The surface covered by this minibinder lies on bacterial translation initiation factor IF-3, where a helix runs beside a strand and its adjoining loop. Methionines and alanines form a nonpolar patch there, bordered mostly by positively charged side chains.

Target sequence: MYPGRNFPPRRQNRRENVNESIRVREVRAVFPDGTTEVMPTAAALRKAQELGLDLVLIAPTAVPPVAKAVDFGHYQYDLKKKQHDARKKQHVVQVKELKFRPNTDDHDYDFKKKHAIRFLQEGNRVKAVVQFRGREIAHADLGKKLLMRFAADLTAYGTVEGMPRLEGRNAHVLISPVKTLIKSEKPEKPEKPEKSEKTEKQGPSTPPAPSAS

Starting binder sequence: GPPDLPVELVQRKGEYLQLYFPELDRIAYGVLESENEAVVYIMDDNGITTEFRQRLTEEQLNQ

Computed backbone of the complex, before any changes:
Amino acid sequence: MYPGRNFPPRRQNRRENVNESIRVREVRAVFPDGTTEVMPTAAALRKAQELGLDLVLIAPTAVPPVAKAVDFGHYQYDLKKKQHDARKKQHVVQVKELKFRPNTDDHDYDFKKKHAIRFLQEGNRVKAVVQFRGREIAHADLGKKLLMRFAADLTAYGTVEGMPRLEGRNAHVLISPVKTLIKSEKPEKPEKPEKSEKTEKQGPSTPPAPSAS
Amino acid sequence: GPPDLPVELVQRKGEYLQLYFPELDRIAYGVLESENEAVVYIMDDNGITTEFRQRLTEEQLNQ
């Protein structure tokens, strides 16, 4: 029978490279105290068991293969977190544009606000644009106030990343989603008791708040 | 108008302001109408945005 039919890939590494399932006879064993030693797999396994740990083959193609004594539950958690973080990085954040006129009525404004909330909840950025046509540039103050009111109305869902500038006949503000949408990704930690979050909102997580020295 | 509250500038571009009101623990947004006064929009606890005028010092505007 030719294997032209796609078999699903086996989950070969489920438990295959752990403890008694390790088939190689000799490994470079890495232990929590940082020591490494080339030894028979059986000896490495016994030593890991004496430490209350599991032996995991982390580099099966090395010569000799490398095995590490780890808490397997913690190892799987770290691996799952790395896969989750990689998927998060692959998610394409889009910029959703919403166009207003300086004299936008309340009904249309509320309609677009509801869309902005949904876009921010989906993890996208919102670009709110006020377009001025003809004599409407004389109403520039209405457009400026509309943008700042819109940003305020979205405070629970997003914060201004890029402050507006009048460019030609357009002014726009860029709003990024707040980390509340991301908070569900860290269910293990309750909210930290950080009251004055002077740092996390404005810049990247690296630069600190106004004491930027 | 309401009394001027303590306020910190978070970011500014021209006449556009992002502000923090520490007594309210709230981010607000504003537009300068003069050298030292802005129209400010802030959401209250009920999710309703209110508008008021806030006086700002040169020190606050140049943070």

The binder has 63 residues, so higher numbers always denote the target, and lower ones denote the binder unless stated otherwise. All structures and outcomes here are computed, and none rests on experiment. Each round mutates the best design so far, called the reference.

Round 1 puts glutamine in place of Lys13, phenylalanine in place of Tyr16 and leucine in place of Tyr29. Lys13 touches the target's Met163, both tyrosines lie against Met148, and Tyr29 hydrogen-bonds to Thr159 and the Val160 backbone. Computationally, this binder binds far less favorably than the reference. It has no reliable pose, so contacts cannot show which mutation is responsible.

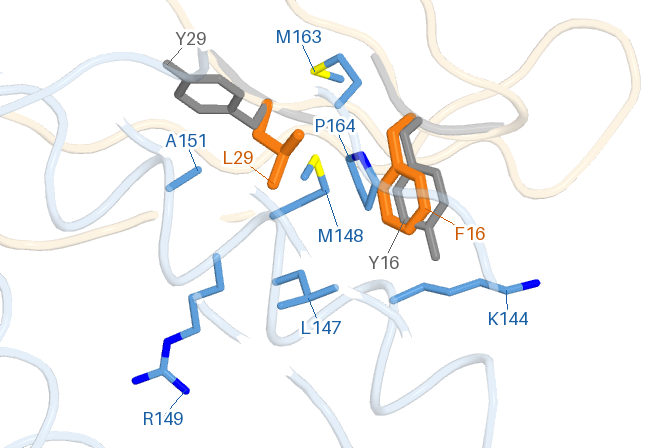
Leu29 and Phe16 are overlaid near Met148 and Pro164, with old side chains gray, new ones orange and target residues blue. Here and below, any dashes link polar atoms that lie close in one sampled model; only those that persist from model to model count as bonds in the text.

Round 2 tries tyrosine in place of Val31, which sits against Lys144, Lys145 and Met148, and methionine in place of Thr49, which hydrogen-bonds to Asp153. With the reference as the baseline, the pair sharply lowers predicted affinity. No dependable complex emerges; tyrosine may crowd the helix, and methionine lacks threonine's hydroxyl.

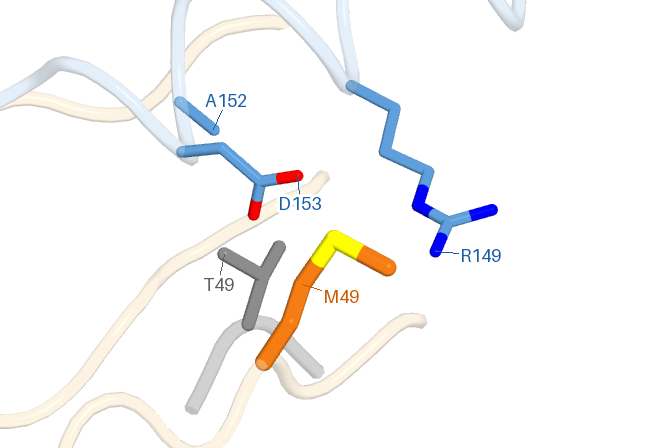
Methionine in place of Thr49 is overlaid near Arg149, Ala152 and Asp153.

Round 3 modifies the binder through leucine in place of Pro2, a loop residue without lasting target contact, and aspartate in place of Lys13, which lies near the like-charged Arg165. Modelled affinity holds roughly steady, and neither mutation is kept. Asp13 still touches Met163, and reversing the charge brings no evident gain in this pairing.

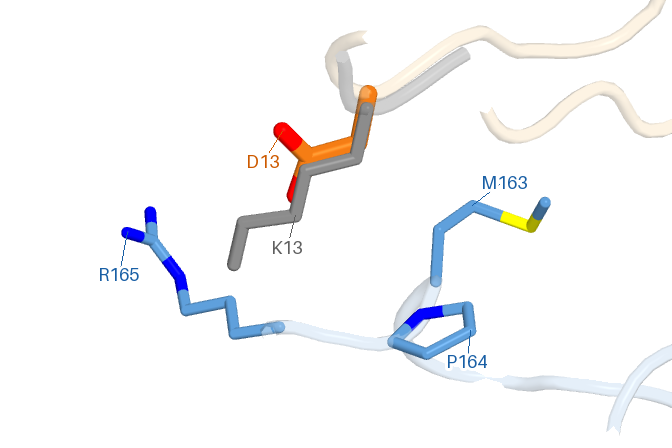
Aspartate in place of Lys13 appears beside Met163, Pro164 and Arg165.

Round 4 introduces isoleucine in place of Gln18, phenylalanine in place of Gly30 and valine in place of Tyr41. Gln18 hydrogen-bonds to Thr159, Gly30 grazes Met148, and Tyr41 covers Lys145, Met148 and Arg149. The computed outcome is strongly negative for binding, with no trustworthy pose. Losing a polar partner and a broad ring, while adding bulk at a glycine, could all contribute.

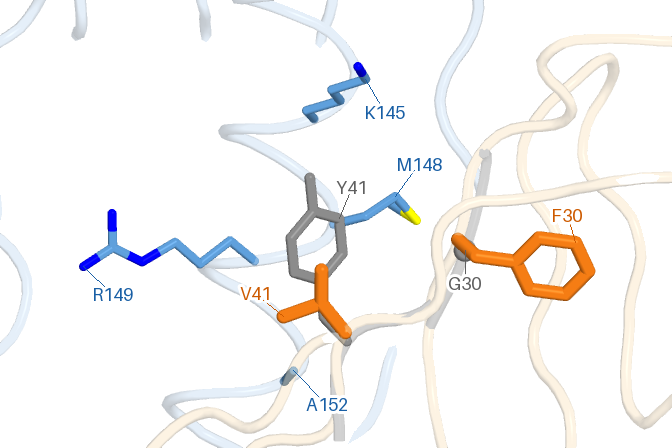
Val41 and Phe30 are superimposed beside Lys145, Met148 and Arg149.

Round 5 sets aspartate in place of Glu15, the loop residue salt-bridged to Lys144, and phenylalanine in place of Tyr29, which spans the target's helix and strand. Should the binder carry both, its affinity is expected to stay about level, so the reference stands. The pose, however, is different: Asp15 has no persistent contact, and Phe29 rests on the target's Ile58 and Ala59. The tie therefore does not show that the original site tolerates these mutations.

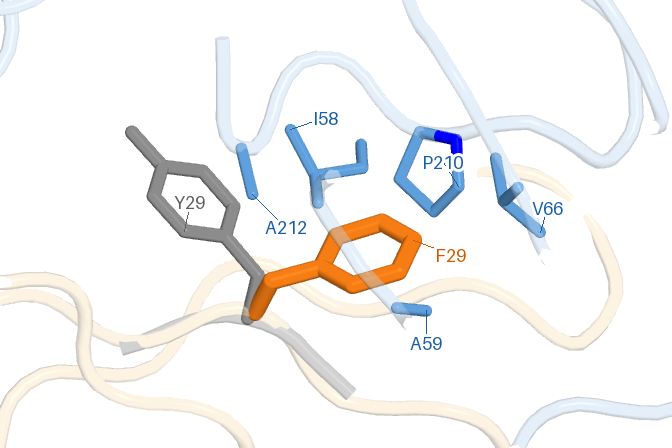
Phenylalanine in place of Tyr29 is shown by the target's Ile58 and Ala59, with the earlier binder superimposed.

Round 6 puts tryptophan in place of both Gln11 and Tyr41, and isoleucine in place of Met43. Gln11 hydrogen-bonds to the Val160 backbone, Tyr41 lies along the helix, and Met43 touches Asp153. In the calculation, this binder compares very unfavorably with the reference. Its placement is uncertain, perhaps because the indole rings need more room than the surface offers.

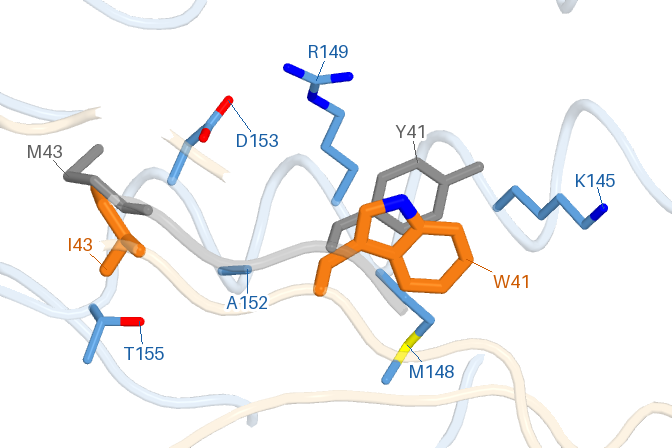
Trp41 and Ile43 appear with Met148, Arg149 and Asp153.

Round 7 tests valine in place of Ile27, serine in place of Tyr29 and methionine in place of Val39. Ile27 and Val39 only brush Thr155 and Lys145, respectively, whereas Tyr29 covers Met148, Ala151, Ala152 and Val160. Relative to the reference, the set greatly lowers predicted affinity and leaves the pose unresolved. Serine plausibly exposes the nonpolar patch, though its effect is not isolated.

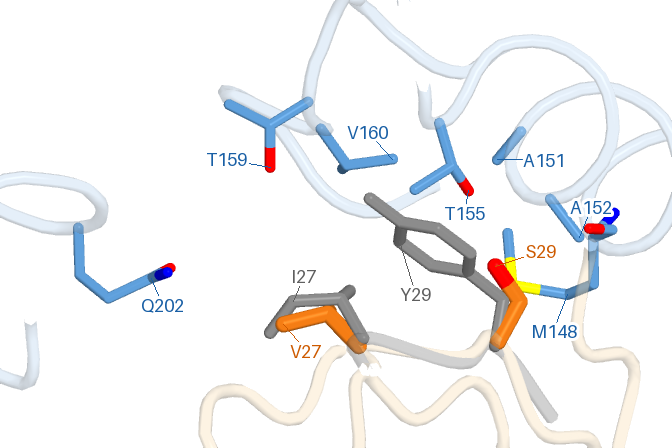
Ser29 and Val27 are overlaid near Met148, Thr155 and Val160.

Round 8 alters the binder through phenylalanine in place of Tyr16 and isoleucine in place of Tyr29, both on Met148, and lysine in place of Met43, beside Asp153. Computed affinity falls steeply. No convincing pose supports a lysine–aspartate pairing, and branched isoleucine may substitute poorly for a flat ring.

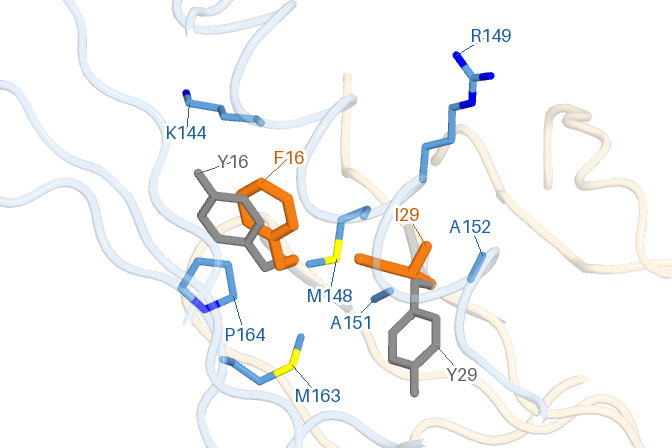
Ile29 and Phe16 are superimposed near Met148, Ala151 and Pro164.

Round 9 brings glutamate in place of Lys13, which touches Met163 near Arg165, and alanine in place of Met43, which leans on Asp153. The computed outcome is positive for binding, and this design becomes the reference. Glu13 retains the Met163 contact, Ala43 just reaches Ala152, and Tyr29 loses its hydrogen bond to Thr159. Relief of charge repulsion may help, but aspartate brought no gain in round 3, so glutamate's length or the smaller residue 43 may also matter.

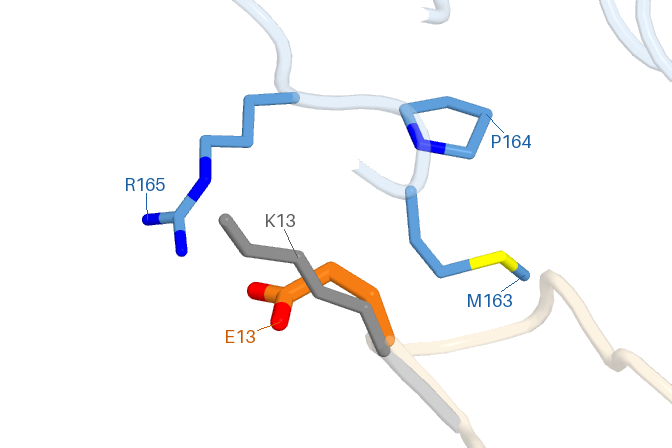
Glutamate in place of Lys13 is shown with Met163, Pro164 and Arg165.

Round 10 tries tryptophan in place of Gln11, which contacts Val160 and Met163, and glutamate in place of Ala43, near Ala152. Should the binder carry these, its affinity is predicted to drop far below the reference. The complex is poorly defined; possible causes are tryptophan's bulk and repulsion between Glu43 and Asp153.

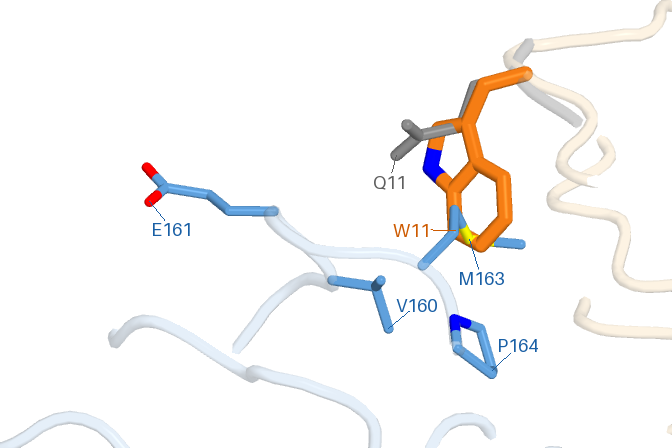
Tryptophan in place of Gln11 is overlaid beside Val160, Glu161 and Met163.

Round 11 puts glutamate in place of Gln11, asparagine in place of Glu33 and isoleucine in place of Thr49. The original residues make polar links to the Val160 backbone, Lys145 and Asp153, respectively. Computationally, the variant binds much less favorably and finds no settled position. Disturbing a salt bridge and hydrogen bonds together is a likely cause.

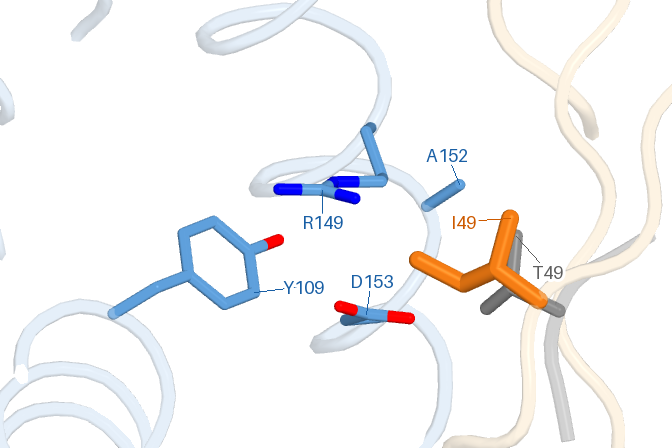
Isoleucine in place of Thr49 is superimposed near Arg149, Ala152 and Asp153.

Round 12 combines phenylalanine in place of Tyr16, methionine in place of Ile27 and tyrosine in place of Ala43. Tyr16 nestles among Lys144, Met148 and Pro164, while the others skim Thr155 and Ala152. Against the reference, these mutations markedly lower modelled affinity. Without a reliable pose, crowding at position 43 is only a conjecture.

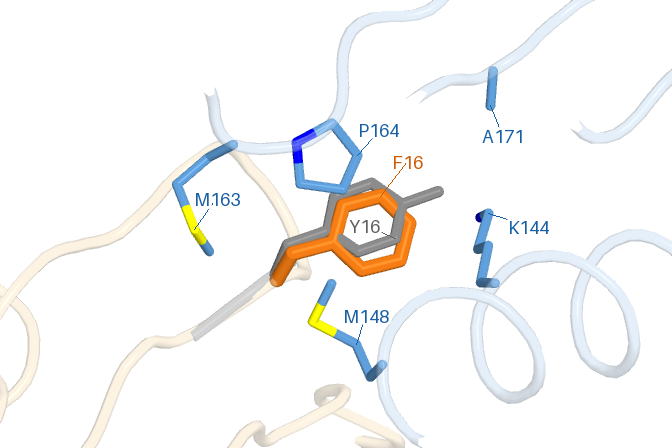
Phenylalanine in place of Tyr16 is overlaid among Lys144, Met148 and Pro164.

Round 13 changes the binder through leucine in place of Gly30 and isoleucine in place of Tyr41, both neighbors of Met148. Predicted affinity falls a long way, and no clear binding arrangement remains. As in round 4, enlarging the glycine while removing the ring may spoil the fit against the helix.

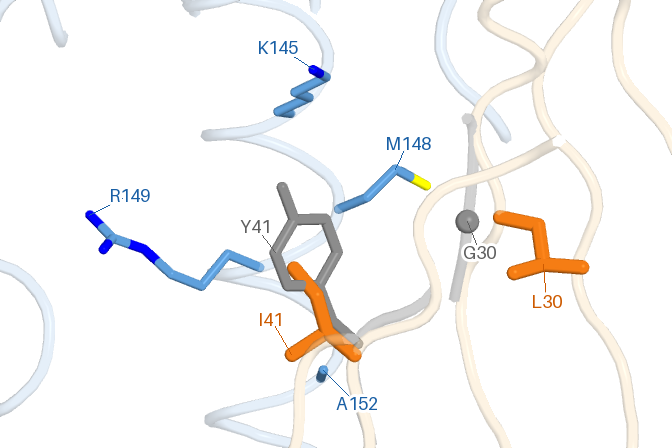
Ile41 and Leu30 are superimposed beside Lys145, Met148 and Arg149.

Round 14 introduces phenylalanine in place of Tyr16, valine in place of Leu17 and lysine in place of Gln18. Along this strand, Tyr16 contacts Lys144, Met148 and Pro164, Leu17 grazes Met148 and Met163, and Gln18 meets Thr159 and Met163. The computed result favors binding, and all three mutations enter the reference. The new residues keep those contacts, including the hydrogen bond to Thr159. Gln11 loses its bond to Val160, while Glu13 now forms a salt bridge with Arg165. Phenylalanine may suit its nonpolar neighbors, but contacts at the mutated positions do not explain the gain.

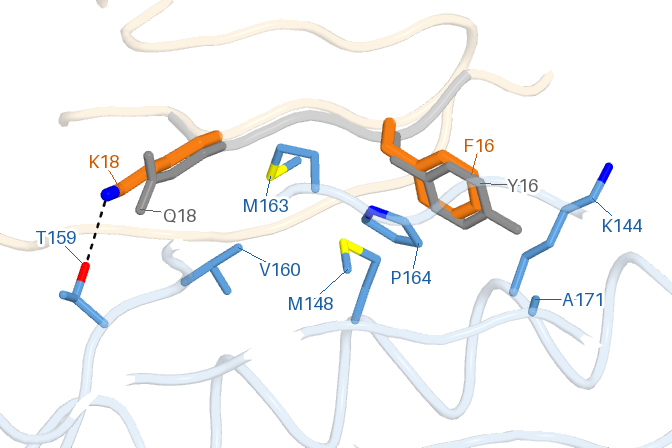
Phe16 and Lys18 appear with Met148, Thr159, Met163 and Pro164.

Round 15 sets arginine in place of both Glu13 and Lys18, and phenylalanine in place of Tyr29. Their polar partners are Arg165, Thr159 and the Val160 backbone, respectively. Should the binder carry this set, its expected affinity will fall sharply. The pose shifts, and both arginines make only glancing contact. Phe29 still covers the nonpolar patch but cannot hydrogen-bond to Val160. The missing hydroxyl and the positive charge near Arg165 may both contribute.

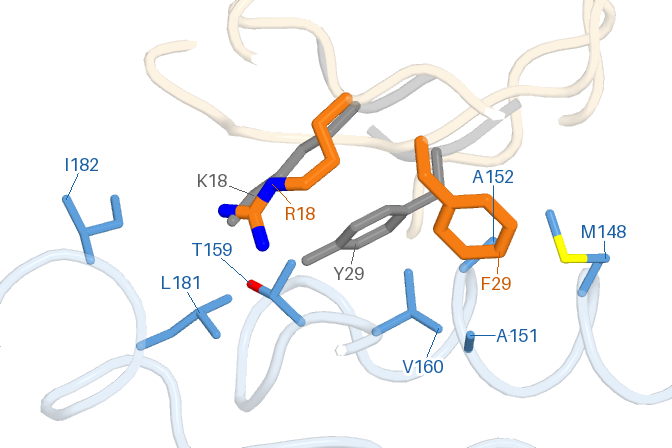
Phe29 and Arg18 are shown near Met148, Thr159 and Val160, with the earlier binder superimposed.

Round 16 tests aspartate in place of Glu13, which lies against Met163 and Arg165, and phenylalanine in place of Tyr41, on the helix. In the calculation, this binder binds less favorably than the reference. Asp13 keeps the salt bridge but no longer nestles against Arg165, Phe41 keeps the ring's contacts, and Val31 loses touch with Lys145. Slightly smaller side chains may loosen the fit even when their chemistry is similar.

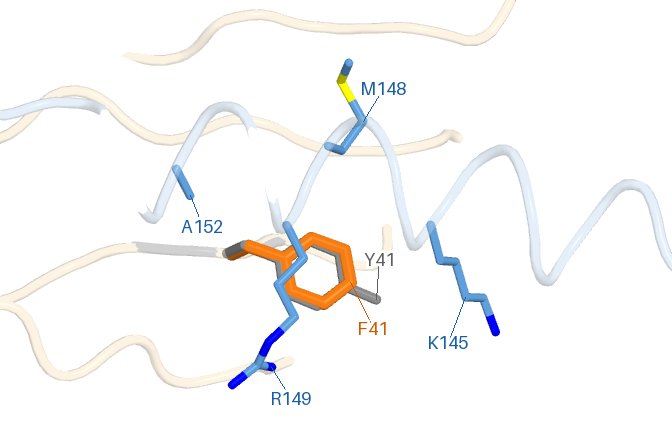
Phenylalanine in place of Tyr41 appears beside Lys145, Met148 and Arg149.

Round 17 puts phenylalanine in place of Glu13, the partner of Arg165, and valine in place of Gly47, which lightly contacts Asp153. With the reference as the baseline, the pair severely lowers predicted affinity, and the pose is indeterminate. Phenylalanine cannot form the salt bridge, and valine may strain a backbone suited to glycine.

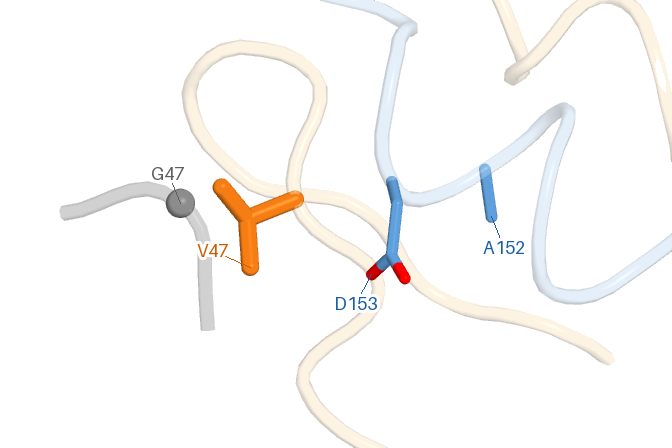
Valine in place of Gly47 is overlaid near Ala152 and Asp153.

The best design is that of round 14, predicted to bind far better than the start. It carries Glu13 and Ala43 from round 9, together with Phe16, Val17 and Lys18.

Final binder sequence: GPPDLPVELVQREGEFVKLYFPELDRIAYGVLESENEAVVYIADDNGITTEFRQRLTEEQLNQ

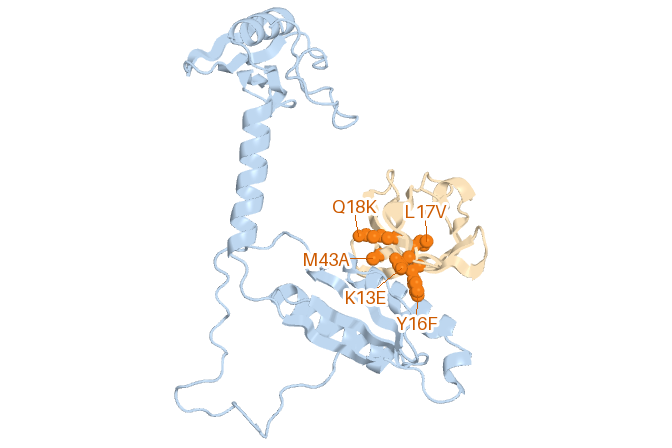
The whole complex shows the target in pale blue and the binder in pale orange, with side chains that differ from the start as orange spheres.

For this target, the predictions favor a sheet that surrounds Met148 with the aromatic rings of Phe16, Tyr29 and Tyr41 and the compact Val31. Tyrosine at position 29 also links to the Val160 backbone. Around this center, they favor glutamates at binder positions 13, 15 and 33, facing Arg165, Lys144 and Lys145, and hydrogen-bond donors at 18 and 49 for Thr159 and Asp153. Gln11, Glu13 and Lys18 lie against Met163, and position 43 stays small.

The predictions disfavor combinations that remove the ring at 29 or 41, add bulk at 11, 30, 31 or 47, or give up polar partners at the rim. Because every round changes several residues, these preferences are inferences: Phe16 appears in three much poorer designs and also in the best one.